# Editing a minibinder for a molybdopterin synthase sulfur carrier subunit

The target is the molybdopterin synthase sulfur carrier subunit from Planctomycetota.

Target sequence: MKLTLEWMSQLRVAAGTALQVLDCPDGVHLTEALEQAIAELPDDRSEALRPLVLVDGRRVSALLVALDGVQVLTDGNPELRPGSTLVLSSPIAGG

Starting binder: PDMYTVVDPEGFLKLMYDRIDNMIIALIKTGPGQWPFIRAKFDRGPEEVLEELVRKVRENIPPGIAREAIRKLRKYFPLLIELIQ

This is the structural model for those sequences.
Amino acid sequence: MKLTLEWMSQLRVAAGTALQVLDCPDGVHLTEALEQAIAELPDDRSEALRPLVLVDGRRVSALLVALDGVQVLTDGNPELRPGSTLVLSSPIAGG
Amino acid sequence: PDMYTVVDPEGFLKLMYDRIDNMIIALIKTGPGQWPFIRAKFDRGPEEVLEELVRKVRENIPPGIAREAIRKLRKYFPLLIELIQ
Repeated sequence: MKLTLEWMSQLRVAAGTALQVLDCPDGVHLTEALEQAIAELPDDRSEALRPLVLVDGRRVSALLVALDGVQVLTDGNPELRPGSTLVLSSPIAGG
Repeated sequence: PDMYTVVDPEGFLKLMYDRIDNMIIALIKTGPGQWPFIRAKFDRGPEEVLEELVRKVRENIPPGIAREAIRKLRKYFPLLIELIQ
């Protein structure tokens, strides 16, 4: 299934791109899609981005996630639907 | 700071300014676990940006909630602008 990810703010800088289109297995959850998106980037971008997004397979608590225009609360890990859009931002001062 | 935040004390509105993307972000509570995510680029005067946010609330937030959301947005947006400047 196809997903669109938009990286905002510090995440855009780390990712080196504002947008990614992913082709994920049907039934993936948010954290699995994030892992795939990070892994698809060049190694140096992936290394910079990963600690801002995921720790121990869980999203970083400060990570702002909007799924189809609605915030996914910090402990949310929904199953994604085809054609979904994710918007991701990290309001981190200094790191 | 890269991000500035103003929070409605009643817990129904969170306004943020993202300095890196020059973006105003509004999260508006419409129900349990339901927080529509509204954005506007801060590439015009504050008044024009506020009116874009108000328009987006009307378009994307249920009418029963939108009136109060707009009232809070108008109340707290100037506080956010003061923090940025």

Every structure and outcome here is a computed view of the interface, and none is a laboratory measurement.

## The binder's sheet and its loops

The first step is Ile25Ser, in the binder's third strand, where the isoleucine rests against the target's Met8. The edit is predicted to diminish binding sharply, and the model can no longer place the binder reliably. A small, polar serine probably leaves the methionine without its nonpolar partner. The starting design remains the incumbent, the design each edit has to beat.

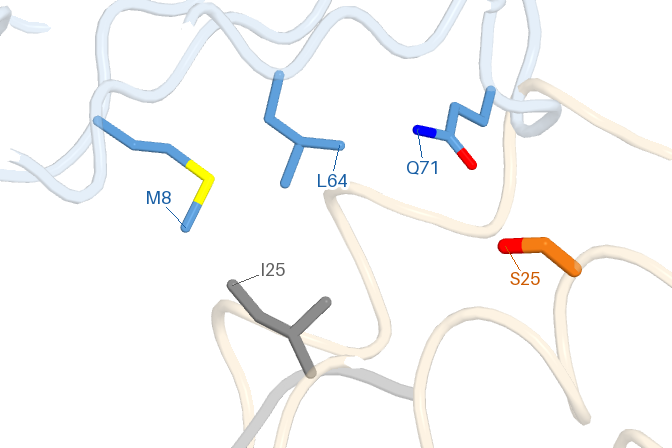
Ile25Ser, overlaid on the earlier pose near Met8, Leu64 and Gln71, with the old side chain gray, the new one orange and target residues blue. In every panel, a dashed line is a polar contact in that particular model; the discussion ignores those that don't recur across predictions.

Next comes Gly33Asn, at a loop glycine that just grazes the target's Gln71 and Leu73. The calculation is essentially indifferent. The asparagine settles against Leu73, but the contact brings no clear gain and the edit is not kept.

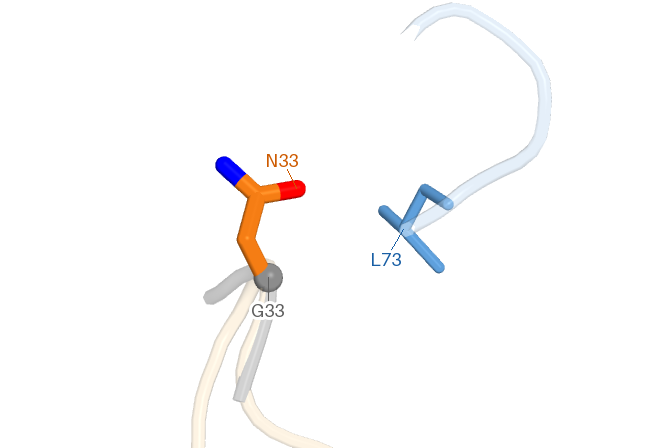
Gly33Asn beside the target's Leu73.

Asp21Ser/Phe37Leu alters two well-connected residues. Asp21, in a loop, touches the target's Met8, hydrogen-bonds to the Ser9 backbone and forms a salt bridge with Arg12. Phe37, in the fourth strand, lies against Leu64, Ala66 and Val87 and pairs its backbone with Gly69. The variant ranks much worse, with no dependable docking arrangement. Losing the charge or shrinking the hydrophobic side chain could each be responsible, and this step cannot separate them.

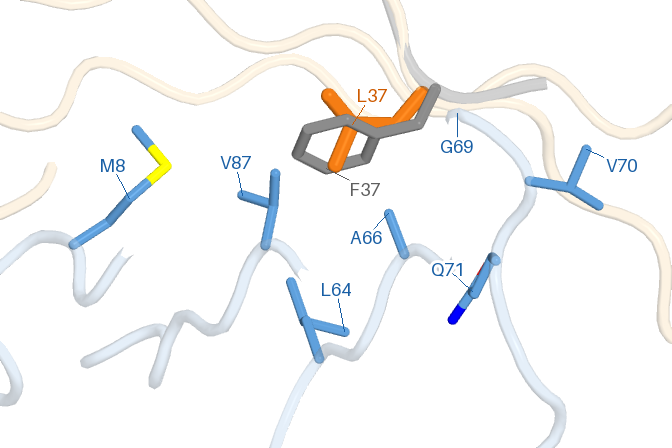
The Phe37Leu edit among target residues including Leu64, Ala66, Gly69 and Val87.

Met16Leu/Asp18Ser changes the second strand, where Met16 brushes the target's Leu64 and Asp18 sits against Ser9 and hydrogen-bonds to it. The pair is disfavored by the calculation, and the binder's placement becomes uncertain. Serine may be too short to preserve the bond to Ser9, though the leucine could share the blame.

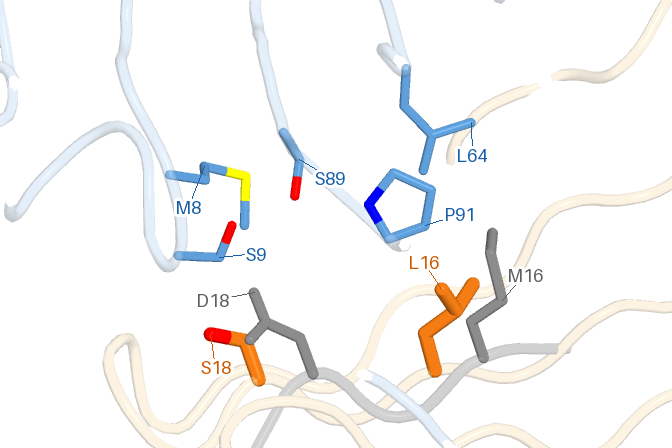
Met16Leu/Asp18Ser near the target's Met8, Ser9, Leu64 and Pro91.

Arg39Asp reverses a charge in the fourth strand. The arginine forms a salt bridge with the target's Glu6 and leans on Met8. This edit is expected to hurt badly, and no reliable complex emerges. Aspartate would put a negative charge near Glu6 while removing the long side chain that covers the methionine.

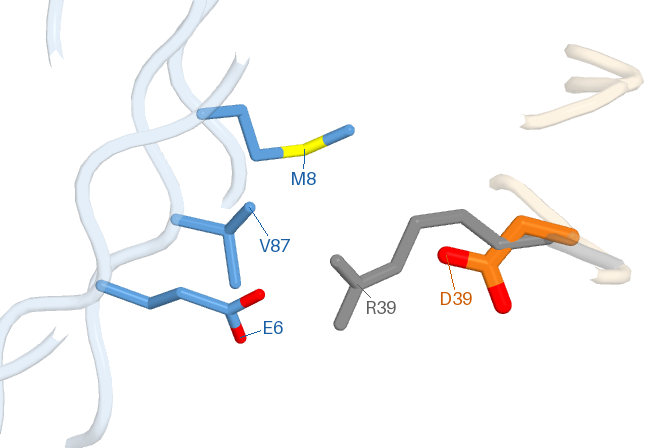
Arg39Asp, overlaid on the earlier pose by the target's Glu6, Met8 and Val87.

## The helix behind the interface

Ile70Glu falls in the binder's second helix, at a residue with no consistent target contact. The variant is markedly inferior by the score and has no well-defined bound position. Interface contacts do not explain this. One possibility is that the isoleucine supports the binder's own fold, which a charged residue disturbs.

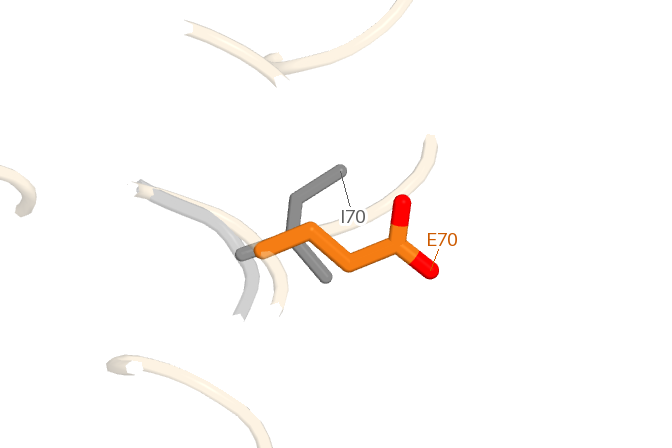
Ile70Glu, overlaid on the earlier pose, with no target residue near enough to show.

## Around the target's Glu6, Met8 and Ser9

Asp18Lys returns to the aspartate that hydrogen-bonds to the target's Ser9, this time editing it alone. It ranks far below the incumbent, leaving the docking unresolved. Lysine is longer, positive and unable to accept a hydrogen bond with its charged tip. Together with the earlier serine variant, this suggests a preference for a short carboxylate here.

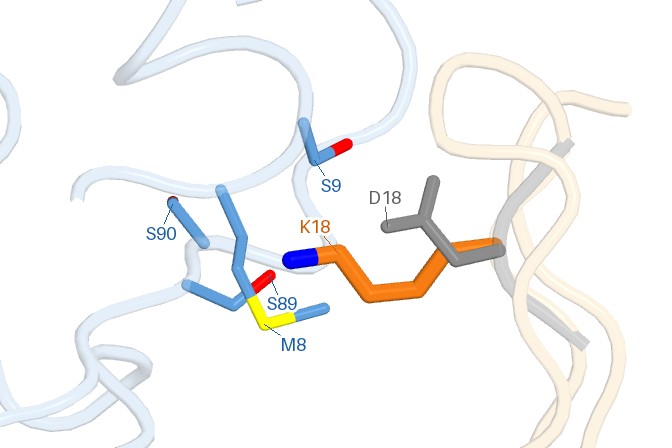
Asp18Lys, overlaid on the earlier pose near the target's Met8, Ser9, Ser89 and Ser90.

Arg39Val puts a small hydrophobic residue in place of the arginine that reaches the target's Glu6 and Met8. The calculation strongly disfavors it and finds no convincing way to seat the binder. Valine adds no negative charge, so repulsion alone is unlikely to explain the results at this position. Both replacements lack arginine's reach and its salt bridge.

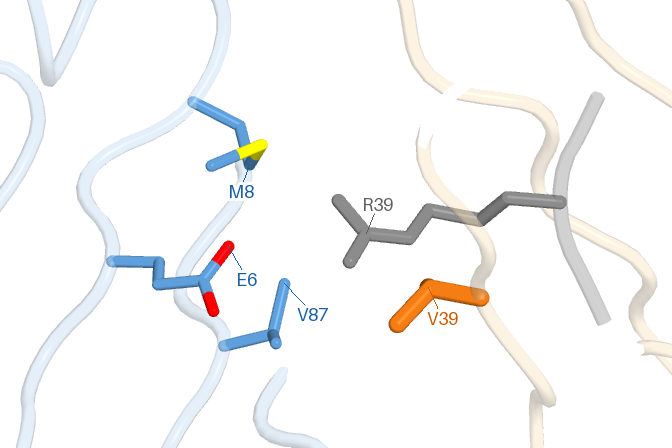
Arg39Val facing the target's Glu6, Met8 and Val87.

With Met23Leu, a third-strand methionine touching the target's Met8 becomes a branched residue of similar size. Predicted binding drops steeply, and the model loses its certainty about the complex. Hydrophobicity alone seems insufficient: the site may need methionine's flexible, unbranched shape.

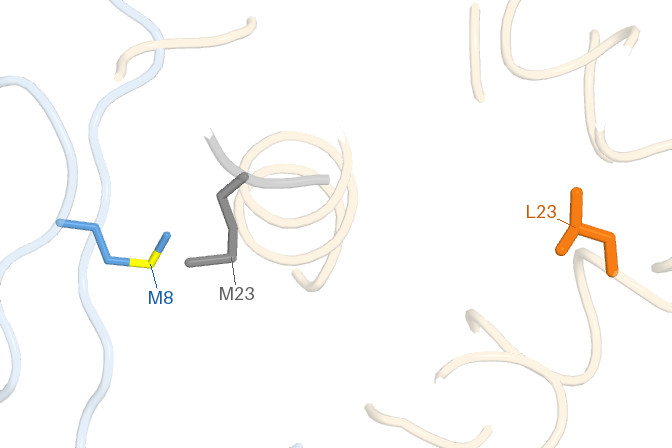
Met23Leu, overlaid on the earlier pose next to the target's Met8.

Met23Ser swaps the same neighbor of the target's Met8 for something small and polar. It too ranks much worse, without a trustworthy bound structure. Serine offers neither the length nor the nonpolar surface of methionine, which fits the idea that a close match in shape matters here.

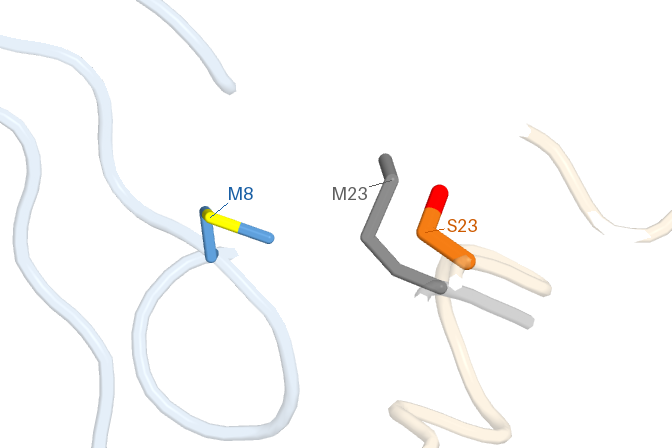
Met23Ser next to the target's Met8.

## The loop and strand along the target's Val70 to Leu73

Gly33Asp places an acid at the loop glycine that skims the target's Gln71 and Leu73. The edit is expected to hurt a great deal, and the binder's position is left in doubt. Since the similarly sized asparagine is tolerated in this same design, the charge may be the problem, although no particular contact shows why.

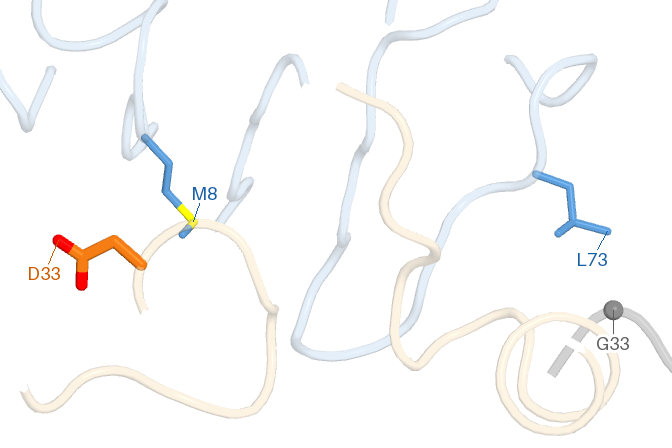
Gly33Asp, overlaid on the earlier pose with the target's Met8 and Leu73.

One residue along, Gln34Tyr replaces a fourth-strand glutamine that makes only glancing contact with the target's Val70. This is predicted to boost binding, and the variant becomes the incumbent. The tyrosine lies against Val70, and its broad ring plausibly covers that nonpolar side chain better than glutamine does.

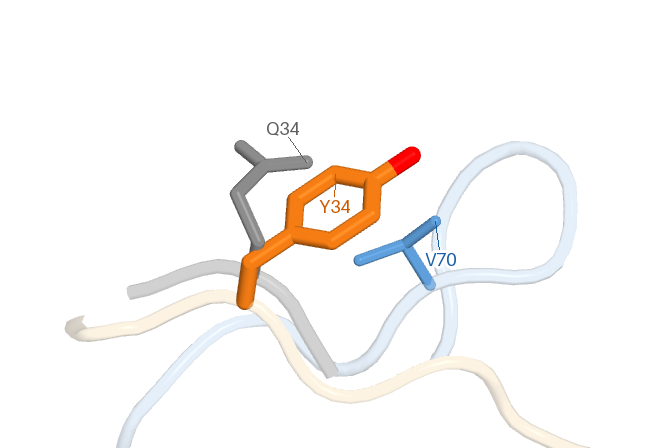
Gln34Tyr beside the target's Val70.

Gly33Asn now comes up again, with Tyr34 next door and the glycine only lightly touching the target's Leu73. This time it is far inferior by the score, with no settled placement. The contacts offer no explanation, but the loop may need glycine's backbone freedom more once tyrosine follows it. An edit tolerated in one design need not be tolerated in a close relative.

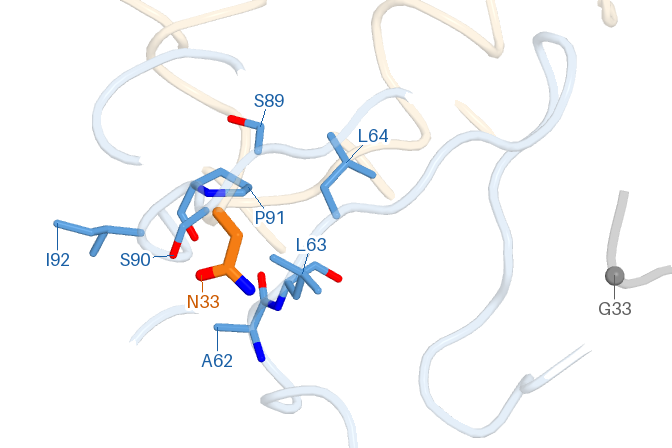
Gly33Asn in the Tyr34 design, overlaid on the earlier pose, with target residues including Leu63, Leu64, Pro91 and Ile92.

Pro36Lys edits a fourth-strand proline that sits only loosely by the target's Gly69 and Val70. The calculation favors it, so Lys36 joins Tyr34 in the incumbent. The lysine runs along Val70 and Gln71 and hydrogen-bonds to Gln71.

The neighboring contacts shift as well. The binder's Trp35 moves its backbone pairing from the target's Gln71 to Val72, while gaining a different hydrogen bond to Gln71, and the binder's Ile20 gains one to Arg12. Tyr34 gives up its contact with Val70, as Leu27 does with Gln71. Proline is rigid and has no backbone NH, so removing it may let the strand realign while lysine adds contacts of its own.

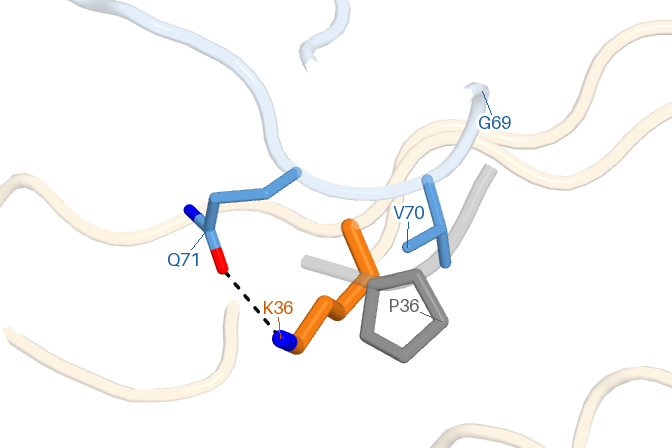
Pro36Lys alongside the target's Gly69, Val70 and Gln71.

Leu27Val shortens a third-strand side chain that rests on the target's Leu64. It ranks worse, and leucine stays. Valine makes only faint contact with Leu64 and Val72, and the binder's Lys36 and Asn60 both come away from Val70. Leucine's extra length probably fills this hydrophobic space and helps keep the surrounding residues seated.

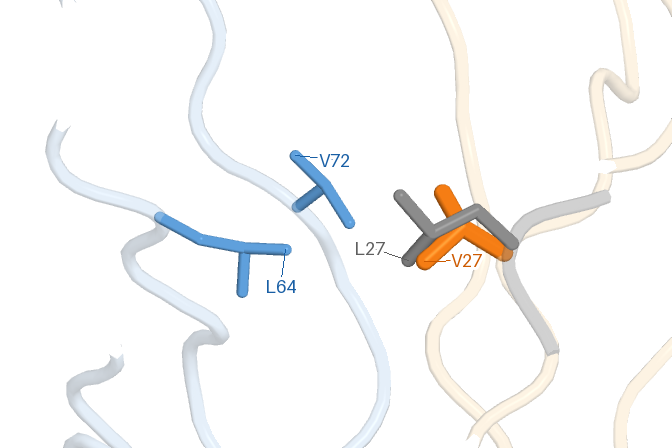
Leu27Val near the target's Leu64 and Val72.

## The first strand and the fourth

Met3Val/Tyr34Asp combines edits in two strands. Met3 lies against the target's Pro91, while Tyr34 by now has no persistent target contact. The combination is superior by the score, and both edits pass into the incumbent. Val3 only skims Pro91, and Asp34 forms a hydrogen bond with Gln71. That bond is a plausible source of the gain, since the rearranged strand may offer position 34 a polar partner where tyrosine once had a nonpolar one. Neither edit is tested alone, however, so the credit cannot be assigned.

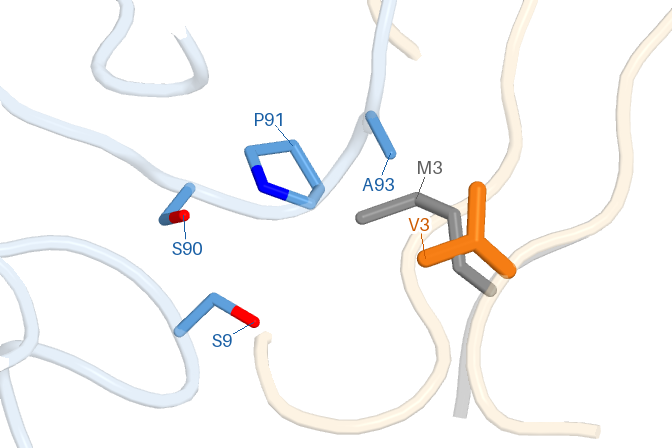
The Met3Val edit near the target's Ser9, Ser90, Pro91 and Ala93.

Thr5Val exchanges a hydroxyl for a methyl group at a first-strand position with no lasting target contact. Predicted binding is about unchanged, and the incumbent keeps its threonine. Valine makes no steady contact either, and the two residues have similar shapes that both suit a strand.

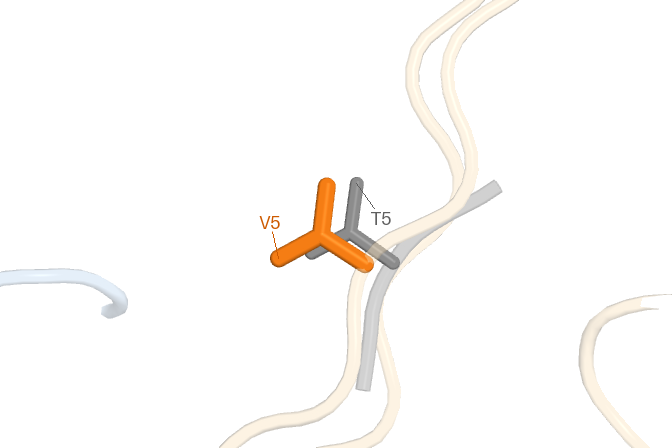
Thr5Val, with no target residue close enough to appear.

Lys36Ser trims the lysine that lies along the target's Val70 and Gln71 and hydrogen-bonds to the latter. The edit is expected to hurt and is set aside. Serine merely brushes Val70 and Val72, and the binder's Asp34 loses its bond to Gln71, although its Met16 picks up a contact with Pro91. Serine has a backbone NH just as lysine does, so lysine's advantage probably goes beyond replacing proline. Its long side chain seems to matter too.

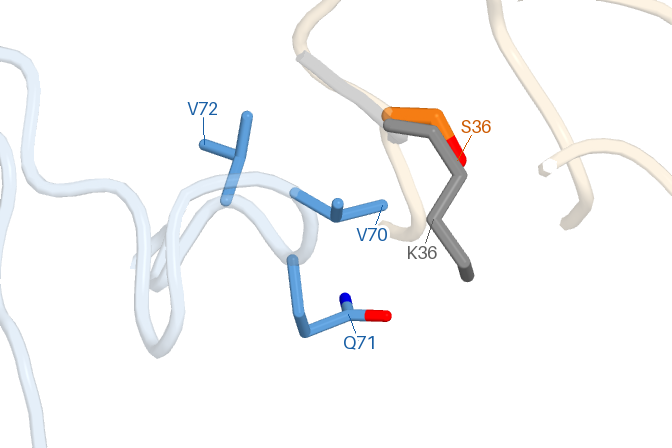
Lys36Ser beside the target's Val70, Gln71 and Val72.

## The interface as a whole

The best design overall carries Met3Val/Gln34Asp/Pro36Lys relative to the start. It ranks far better than the starting binder, and its interface is predicted with confidence.

Final binder: PDVYTVVDPEGFLKLMYDRIDNMIIALIKTGPGDWKFIRAKFDRGPEEVLEELVRKVRENIPPGIAREAIRKLRKYFPLLIELIQ

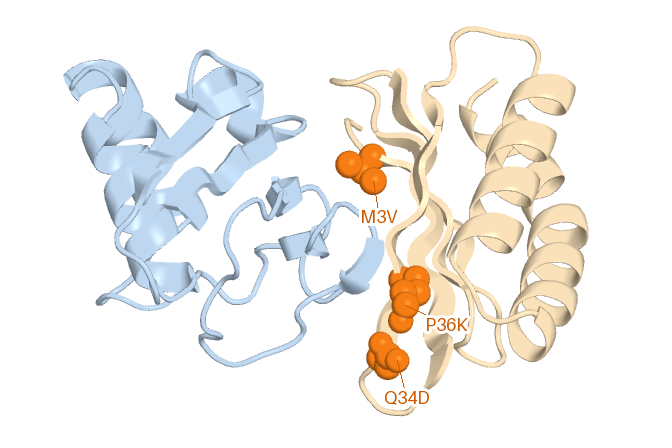
The final complex, with the target pale blue, the binder pale orange and the side chains that differ from the start shown as orange spheres.

The predictions favor a hydrophobic center on the binder's sheet. Ile25 covers the target's Met8, Leu27 meets Leu64, and Phe37 spans Met8, Leu64, Ala66, Val70 and Val87, though the phenylalanine is never edited alone. Methionine is preferred at binder position 23, even though it is not among the final design's contacts.

Around that center, the calculation favors well-matched polar groups. Binder position 39 wants a long, positive side chain for the target's Glu6, and position 18 a short acid for Ser9. Asp21 supplies a negative partner for Arg12, while the neighboring Ile20 rests against Ser9 and Gln10.

Along the target's Val70 to Val72, the favored arrangement is backbone pairing through the binder's Trp35 and Phe37. Lysine at position 36 offers both a nonpolar stem and a hydrogen bond, and Asp34 gives Gln71 another polar partner.

The predictions argue against shrinking the central hydrophobic residues, removing or reversing the charges at binder positions 18 and 39, and placing proline or serine at 36. Glycine is the safest choice at 33, and an acid at binder position 70 is best avoided even though that residue makes no steady contact with the target.